User: How does this starting nanobody sit on its target, a phosphoribosyl-ATP pyrophosphohydrolase from Elemovirus?

Target sequence: MEINKAIEMVSQFMIACDQEVKVRPSNVEDKTASLRYNLMSEENREYFVACLQDNKVEILDALIDMAYVLFGTVAAHGMTEEFIKGFTLVHENNMTKVQDDGKVLKNPDGKILKPIGYTSVNLNALL

Starting design: QVQLVETGGGLVQAGGSLRLSCVASGGTSLILATGWFRQAPGKERDFVAGIVFEGDSLYYQDSVKGRFTISRDNAKNTVYLQMNSLKPEDTAVYYCKALAKGSPSSILIRAVWGRGTLVTVSS

Predicted structure:
Amino acid sequence: MEINKAIEMVSQFMIACDQEVKVRPSNVEDKTASLRYNLMSEENREYFVACLQDNKVEILDALIDMAYVLFGTVAAHGMTEEFIKGFTLVHENNMTKVQDDGKVLKNPDGKILKPIGYTSVNLNALL
Amino acid sequence: QVQLVETGGGLVQAGGSLRLSCVASGGTSLILATGWFRQAPGKERDFVAGIVFEGDSLYYQDSVKGRFTISRDNAKNTVYLQMNSLKPEDTAVYYCKALAKGSPSSILIRAVWGRGTLVTVSS
Repeated sequence: MEINKAIEMVSQFMIACDQEVKVRPSNVEDKTASLRYNLMSEENREYFVACLQDNKVEILDALIDMAYVLFGTVAAHGMTEEFIKGFTLVHENNMTKVQDDGKVLKNPDGKILKPIGYTSVNLNALL
Repeated sequence: QVQLVETGGGLVQAGGSLRLSCVASGGTSLILATGWFRQAPGKERDFVAGIVFEGDSLYYQDSVKGRFTISRDNAKNTVYLQMNSLKPEDTAVYYCKALAKGSPSSILIRAVWGRGTLVTVSS
């Protein structure tokens, strides 16, 4: 399944729920931003609870729900095409952190470090 | 480093009660959630009950709802499992699990387990 079709499925459900869906990159009403924030926060918490329980079924359910809510948030802001293009640009840029030996630099906590000369993606160019 | 010690296991007749304690030490402010698991002989370790400290949200396996109660005493760094109406099928080694951060700013959350306490329910 392609990402654009998954976002379309979520948009169809949101329209049926009378939720805001934009057709081009936009800010949203405070009510919409609050709803999307709370939905994403809830699913992130459900993932944590599923890990506490060591429950593979609930982990999978939480991951699916996180994706569903994320795709709905993309649709709410009217950013479907920009999201898909931006994902590829971000991936390609993240791969510049991979050194010639196939590894990345990490700090003691396991956080990936930026190499010298690293440049962030310019997402403004997509909008 | 977070350490967990379970106490309160023992032998009890069916229909009886036990209270398990999970006492935490070392970096206890970094603990985000605590859960109880049990493992009967020849079976996988199964979730029993849990508490997520933010909001004090409680979670129970269906087979123990109404019989078991999880609670905590934050001042004593202790999480309790009150087990009532015990059945022979509740016989297992009971383990305490905590999810804890390595430091206040760490994104890494680790599971820490206790050594277990045996509960035997005789018919």

Reply: Every structure and binding verdict here comes from computation, not experiment. Numbering is sequential along each chain, with no antibody scheme.

The binder covers a helical stretch of the target. Its Leu32, Ala33, Val52, Leu99 and Ile109 gather around target Phe48, with Ala33 and Leu99 also reaching Leu52. Framework Phe37 and Phe47 meet target Gln53, and binder Tyr59 lies against Val49. Binder Lys97 forms a salt bridge with Asp54 and hydrogen bonds to the backbone of Cys51 and Leu52. Binder Ser57 and the backbone of Glu54 hydrogen bond to target Arg45.

User: Rank isoleucine 107 to proline against this parent sequence: which is predicted to bind more strongly?

Reply: Neither; they look equivalent, so the parent stays. Neither side chain holds a steady contact from this CDR3 position, which may explain the indifference.

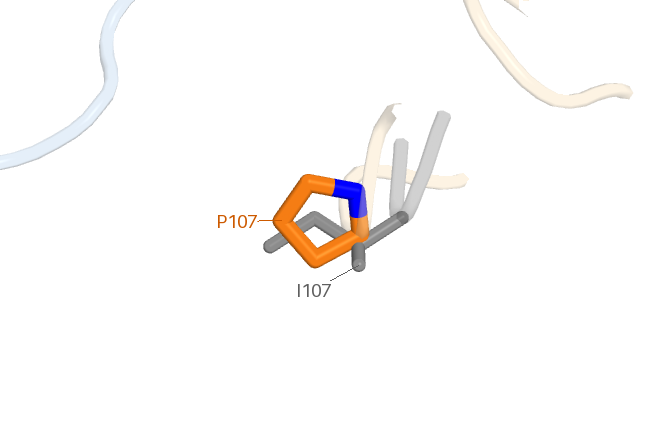
Isoleucine 107 to proline, with no target residue near enough to draw; close-ups show old side chains gray, new ones orange and target residues blue. Here and below, any dashes link polar atoms that lie close in one sampled model; only those that persist from model to model count as bonds in the text.

User: Claim: glycine 50 to isoleucine with serine 57 to glutamate makes a better binder. Agree or disagree?

Reply: Disagree; predicted binding is far worse, and both are dropped. In CDR2, Gly50 grazes target Leu52 and Ser57 bonds to Arg45. The variant has no reliable placement, so its contacts are unknown. Glutamate could in principle pair with arginine, but isoleucine may need more room than glycine leaves.

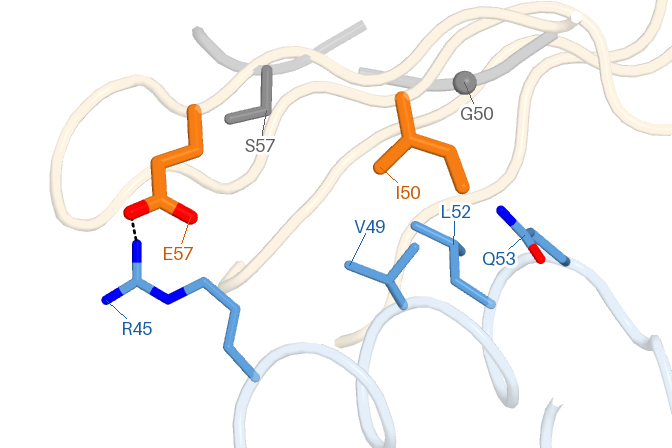
Glycine 50 to isoleucine and serine 57 to glutamate, with target Arg45, Val49, Leu52 and Gln53.

User: Do serine 57 to arginine, tyrosine 59 to leucine and leucine 99 to arginine push affinity up or down?

Reply: Far down, as modelled, so the parent stays. No dependable complex emerges. Arg57 could repel target Arg45, Leu59 removes the ring beside Val49, and Arg99 puts charge where leucine covered hydrophobic Phe48 and Leu52. Any of these could contribute.

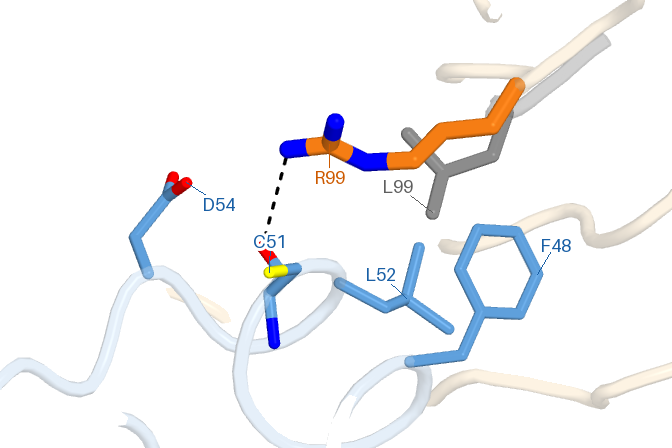
Leucine 99 to arginine, with target Phe48, Cys51, Leu52 and Asp54.

User: Which ranks higher, the parent sequence or leucine 32 to methionine plus serine 57 to tyrosine?

Reply: The parent is predicted to bind more strongly and is kept. The variant's position is uncertain. Flexible methionine may fit target Phe48 less snugly than CDR1's leucine does, or tyrosine may be too bulky where serine met Arg45.

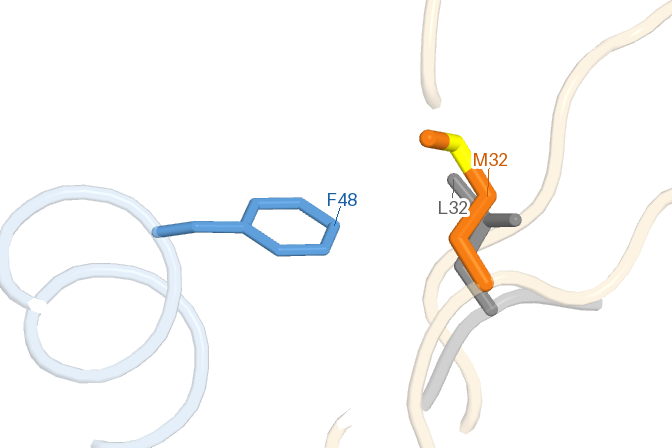
Leucine 32 to methionine, beside target Phe48.

User: Claim: threonine 34 to asparagine with glycine 35 to serine improves binding. Agree?

Reply: Disagree; it is expected to bind worse, and neither change stays. Both original CDR1 residues only brush target Leu52, and the variant cannot be placed with confidence. More polar groups may suit that leucine poorly, though such faint contacts explain little.

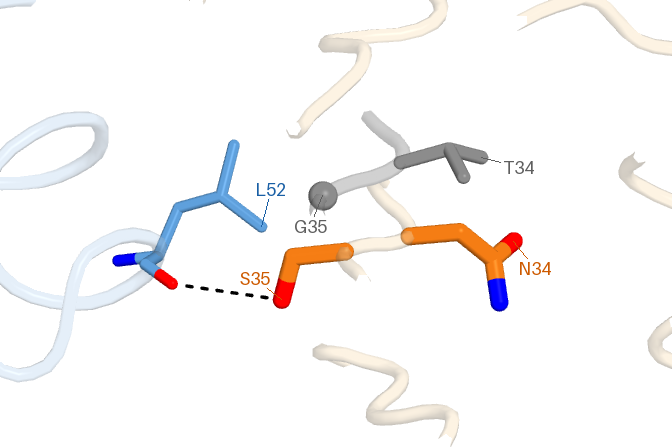
Threonine 34 to asparagine and glycine 35 to serine, near target Leu52.

User: What is your opinion of isoleucine 51 to asparagine with tyrosine 59 to phenylalanine: up or down?

Reply: Down in predicted affinity, so the parent stands. Ile51 skims target Leu52 and Tyr59 rests against Val49, but the variant gives no trustworthy arrangement to compare. Asparagine sacrifices a hydrophobic side chain that may support CDR2, while phenylalanine loses only a hydroxyl. The trial cannot separate them.

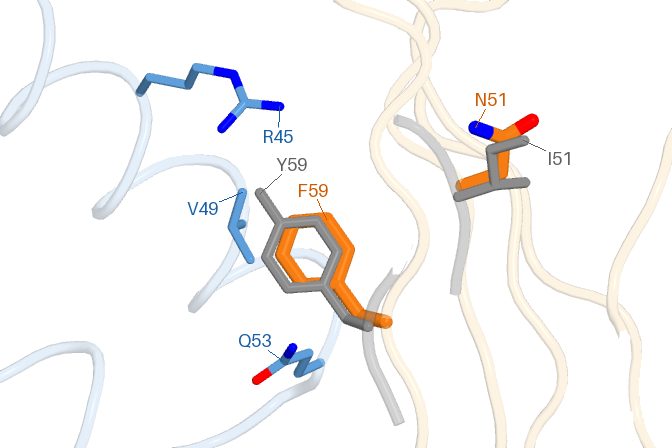
Isoleucine 51 to asparagine and tyrosine 59 to phenylalanine, with target Arg45, Val49 and Gln53.

User: Rank isoleucine 51 to phenylalanine plus glycine 55 to tryptophan against the parent sequence.

Reply: The variant appears stronger in the predictions and becomes the parent. Phe51 only skims target Leu52, as isoleucine did. Gly55 had no steady partner, whereas Trp55 lies against target Arg45 and Phe48, and its broad ring suits both arginine and aromatic neighbours. Binder Glu54 and Ser57 lose their hydrogen bonds to Arg45, and Ile109 loosens from Phe48. The new packing plausibly outweighs those losses, though neither change is tested alone.

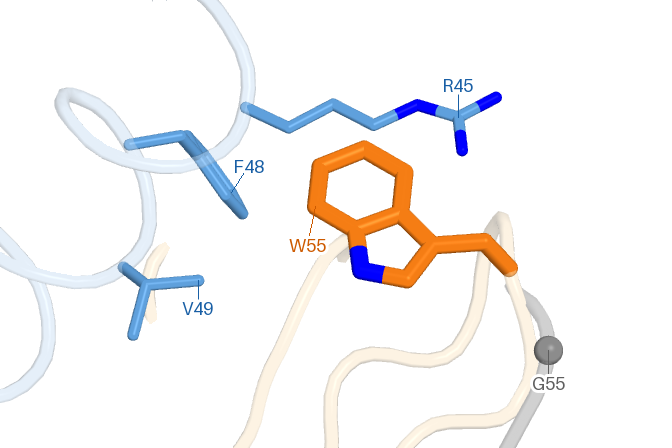
Glycine 55 to tryptophan, with target Arg45, Phe48 and Val49.

User: Claim: glycine 35 to phenylalanine with tyrosine 59 to leucine beats the new parent. Agree or disagree?

Reply: Disagree; computed binding is far worse, and both are discarded. The variant finds no convincing position. A large ring may not fit where Gly35 grazed target Leu52, and leucine may cover Val49 less well than tyrosine.

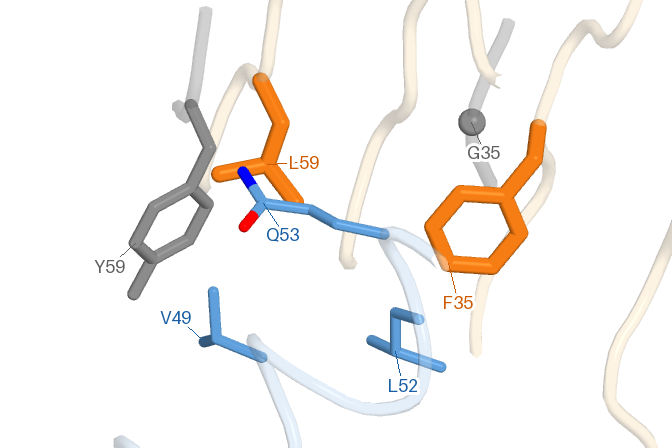
Glycine 35 to phenylalanine and tyrosine 59 to leucine, with target Val49, Leu52 and Gln53.

User: Which way do glycine 50 to proline and isoleucine 107 to valine move affinity?

Reply: Sharply down, by prediction, leaving the parent in place. How the variant sits is unresolved. Ile107 has no steady contact and tolerated proline earlier, so suspicion falls on position 50, near target Leu52, where proline could distort the binder's strand.

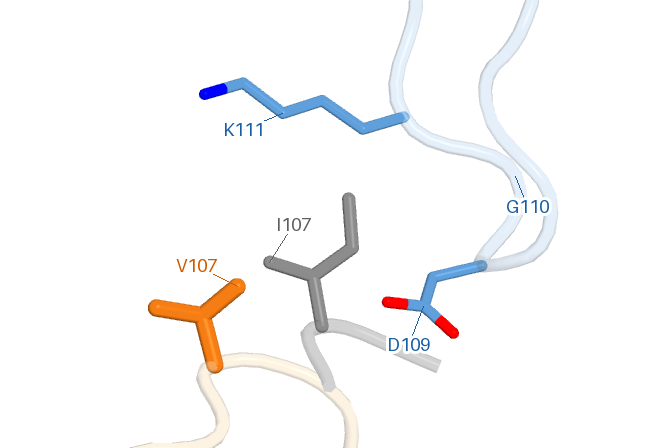
Isoleucine 107 to valine, with target Asp109, Gly110 and Lys111.

User: Which binds more strongly, the parent sequence or glycine 35 to alanine plus serine 103 to arginine?

Reply: The variant is predicted to, and both changes carry forward. Alanine's methyl turns a glancing touch on target Leu52 into real packing, perhaps because it is nonpolar, unlike serine, and small, unlike phenylalanine. Ser103 had no steady partner, while Arg103 reaches from CDR3 to form a salt bridge with Asp109 in a target loop. Either or both could supply the gain.

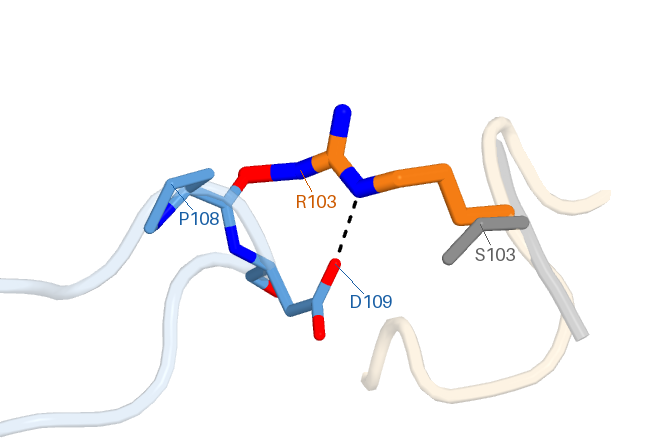
Serine 103 to arginine, with target Pro108 and Asp109.

User: Claim: isoleucine 109 to tryptophan makes a better binder. Agree?

Reply: Agree, it is modelled to bind better and becomes the parent. Binder Ile109 had been left just brushing target Phe48; tryptophan presses against both Phe48 and Cys51. This change comes alone, so it earns the credit, probably because the larger ring spans a gap to that hydrophobic surface.

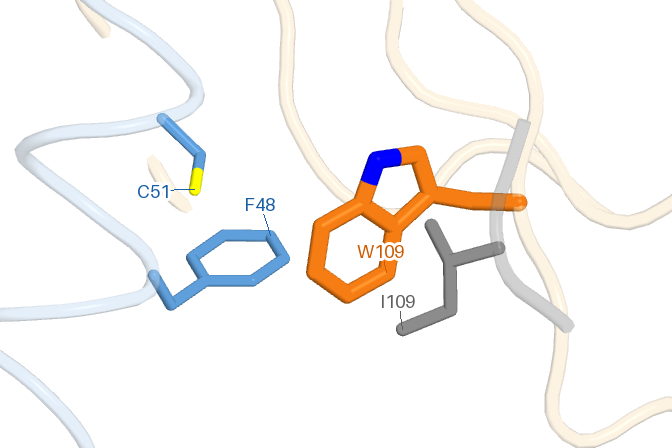
Isoleucine 109 to tryptophan, with target Phe48 and Cys51.

User: Would tyrosine 59 to methionine with leucine 108 to lysine send affinity up or down?

Reply: Down, the predictions say, so neither is kept. Met59 retains target Val49 and adds Leu52. Binder Leu108 lightly touched Asp109, but lysine ends up near the target's positive Lys106. Repulsion is a plausible cause, although losing the tyrosine ring may also cost something.

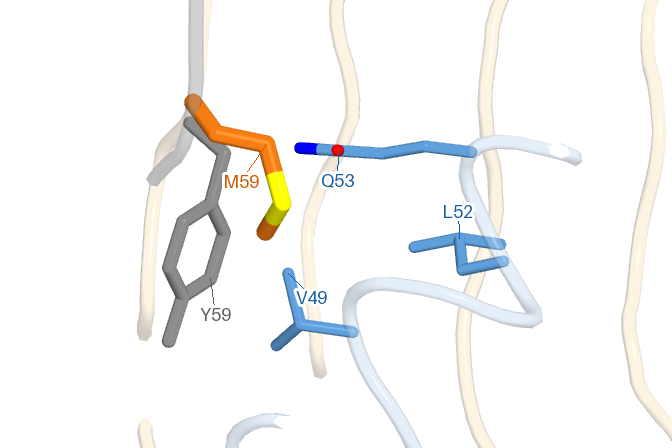
Tyrosine 59 to methionine, with target Val49, Leu52 and Gln53.

User: Rank tryptophan 55 to arginine, tyrosine 59 to histidine and lysine 97 to glutamate, together, against the parent sequence.

Reply: The parent is predicted to bind far more strongly and remains. The variant has no credible docking. Arg55 would put positive charge beside target Arg45, His59 offers Val49 a more polar ring, and Glu97 would face negative Asp54 while giving up lysine's bonds to the target backbone. The blame cannot be divided.

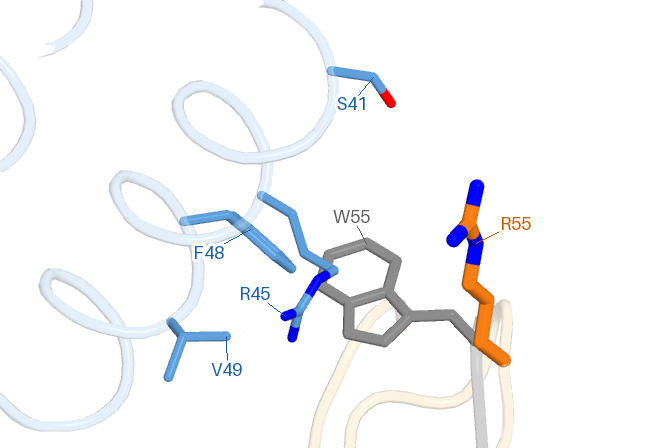
Tryptophan 55 to arginine, with target Ser41, Arg45, Phe48 and Val49.

User: Claim: arginine 103 to glutamine with leucine 108 to tyrosine improves binding. Agree or disagree?

Reply: Disagree; predicted binding is about equal, so the parent stays. Gln103 trades the salt bridge with target Asp109 for a hydrogen bond. Tyr108 swaps a light touch on Asp109 for a hydrogen bond to the backbone of target Gly110. These may offset each other, or the charge may simply be dispensable.

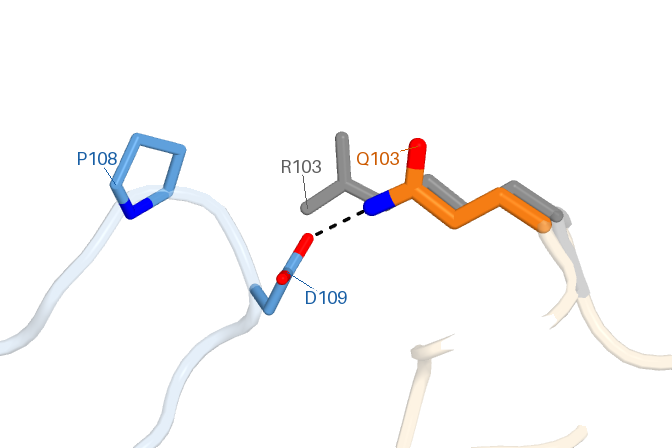
Arginine 103 to glutamine, with target Pro108 and Asp109.

User: And glycine 102 to proline, serine 105 to asparagine and leucine 108 to valine: up or down?

Reply: Up in computed affinity, and all three are kept. Position 102 makes no steady contact before or after, and Asn105 loses serine's faint touch on target Asp109. Val108, however, settles against Asp109, and the binder's unchanged Ser106 and Ile107 gain hydrogen bonds to it, the latter through its backbone, along with packing. Proline's rigidity and the shorter valine may reshape CDR3 to fit, but no change is isolated.

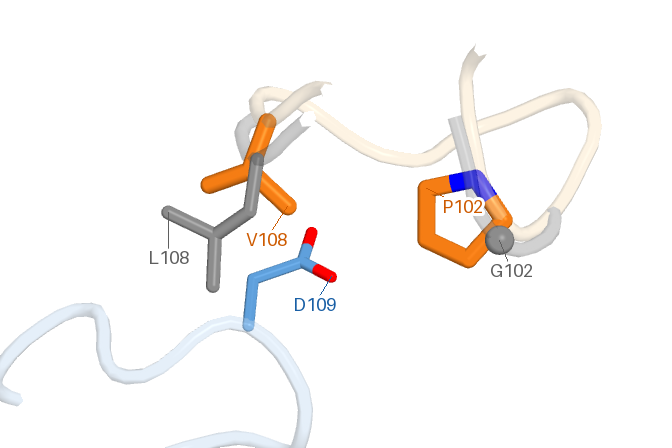
Glycine 102 to proline and leucine 108 to valine, with target Asp109.

User: Which design is best overall?

Reply: This last variant, with a confidently modelled interface and far better predicted binding than the start. It carries Ala35, Phe51, Trp55, Pro102, Arg103, Asn105, Val108 and Trp109.

Final design: QVQLVETGGGLVQAGGSLRLSCVASGGTSLILATAWFRQAPGKERDFVAGFVFEWDSLYYQDSVKGRFTISRDNAKNTVYLQMNSLKPEDTAVYYCKALAKPRPNSIVWRAVWGRGTLVTVSS

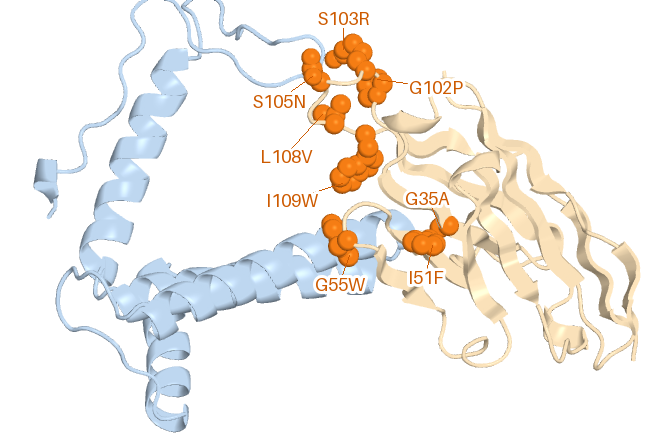
The final complex, with the target pale blue, the binder pale orange and side chains that differ from the start as orange spheres.

User: What does this target want from a binder?

Reply: The predictions favor hydrophobic cover over target Phe48 and Leu52, from binder Leu32, Ala33, Val52 and Leu99, with small Ala35 beside Leu52 and tryptophans at 55 and 109 extending toward Arg45 and Cys51. Binder Phe37 and Phe47 supply rings against target Gln53, and Tyr59 against Val49. The target's acidic residues suit positive or hydrogen-bonding partners: binder Lys97 for Asp54, and Arg103, Ser106 and the Ile107 backbone for Asp109, with compact Val108 alongside.

They disfavor like charges near target Arg45, Asp54 or Lys106, charge at binder position 99, bulk at 35, and replacing Gly50, Ser57 or Tyr59. Those warnings all come from combined changes, so each remains an inference.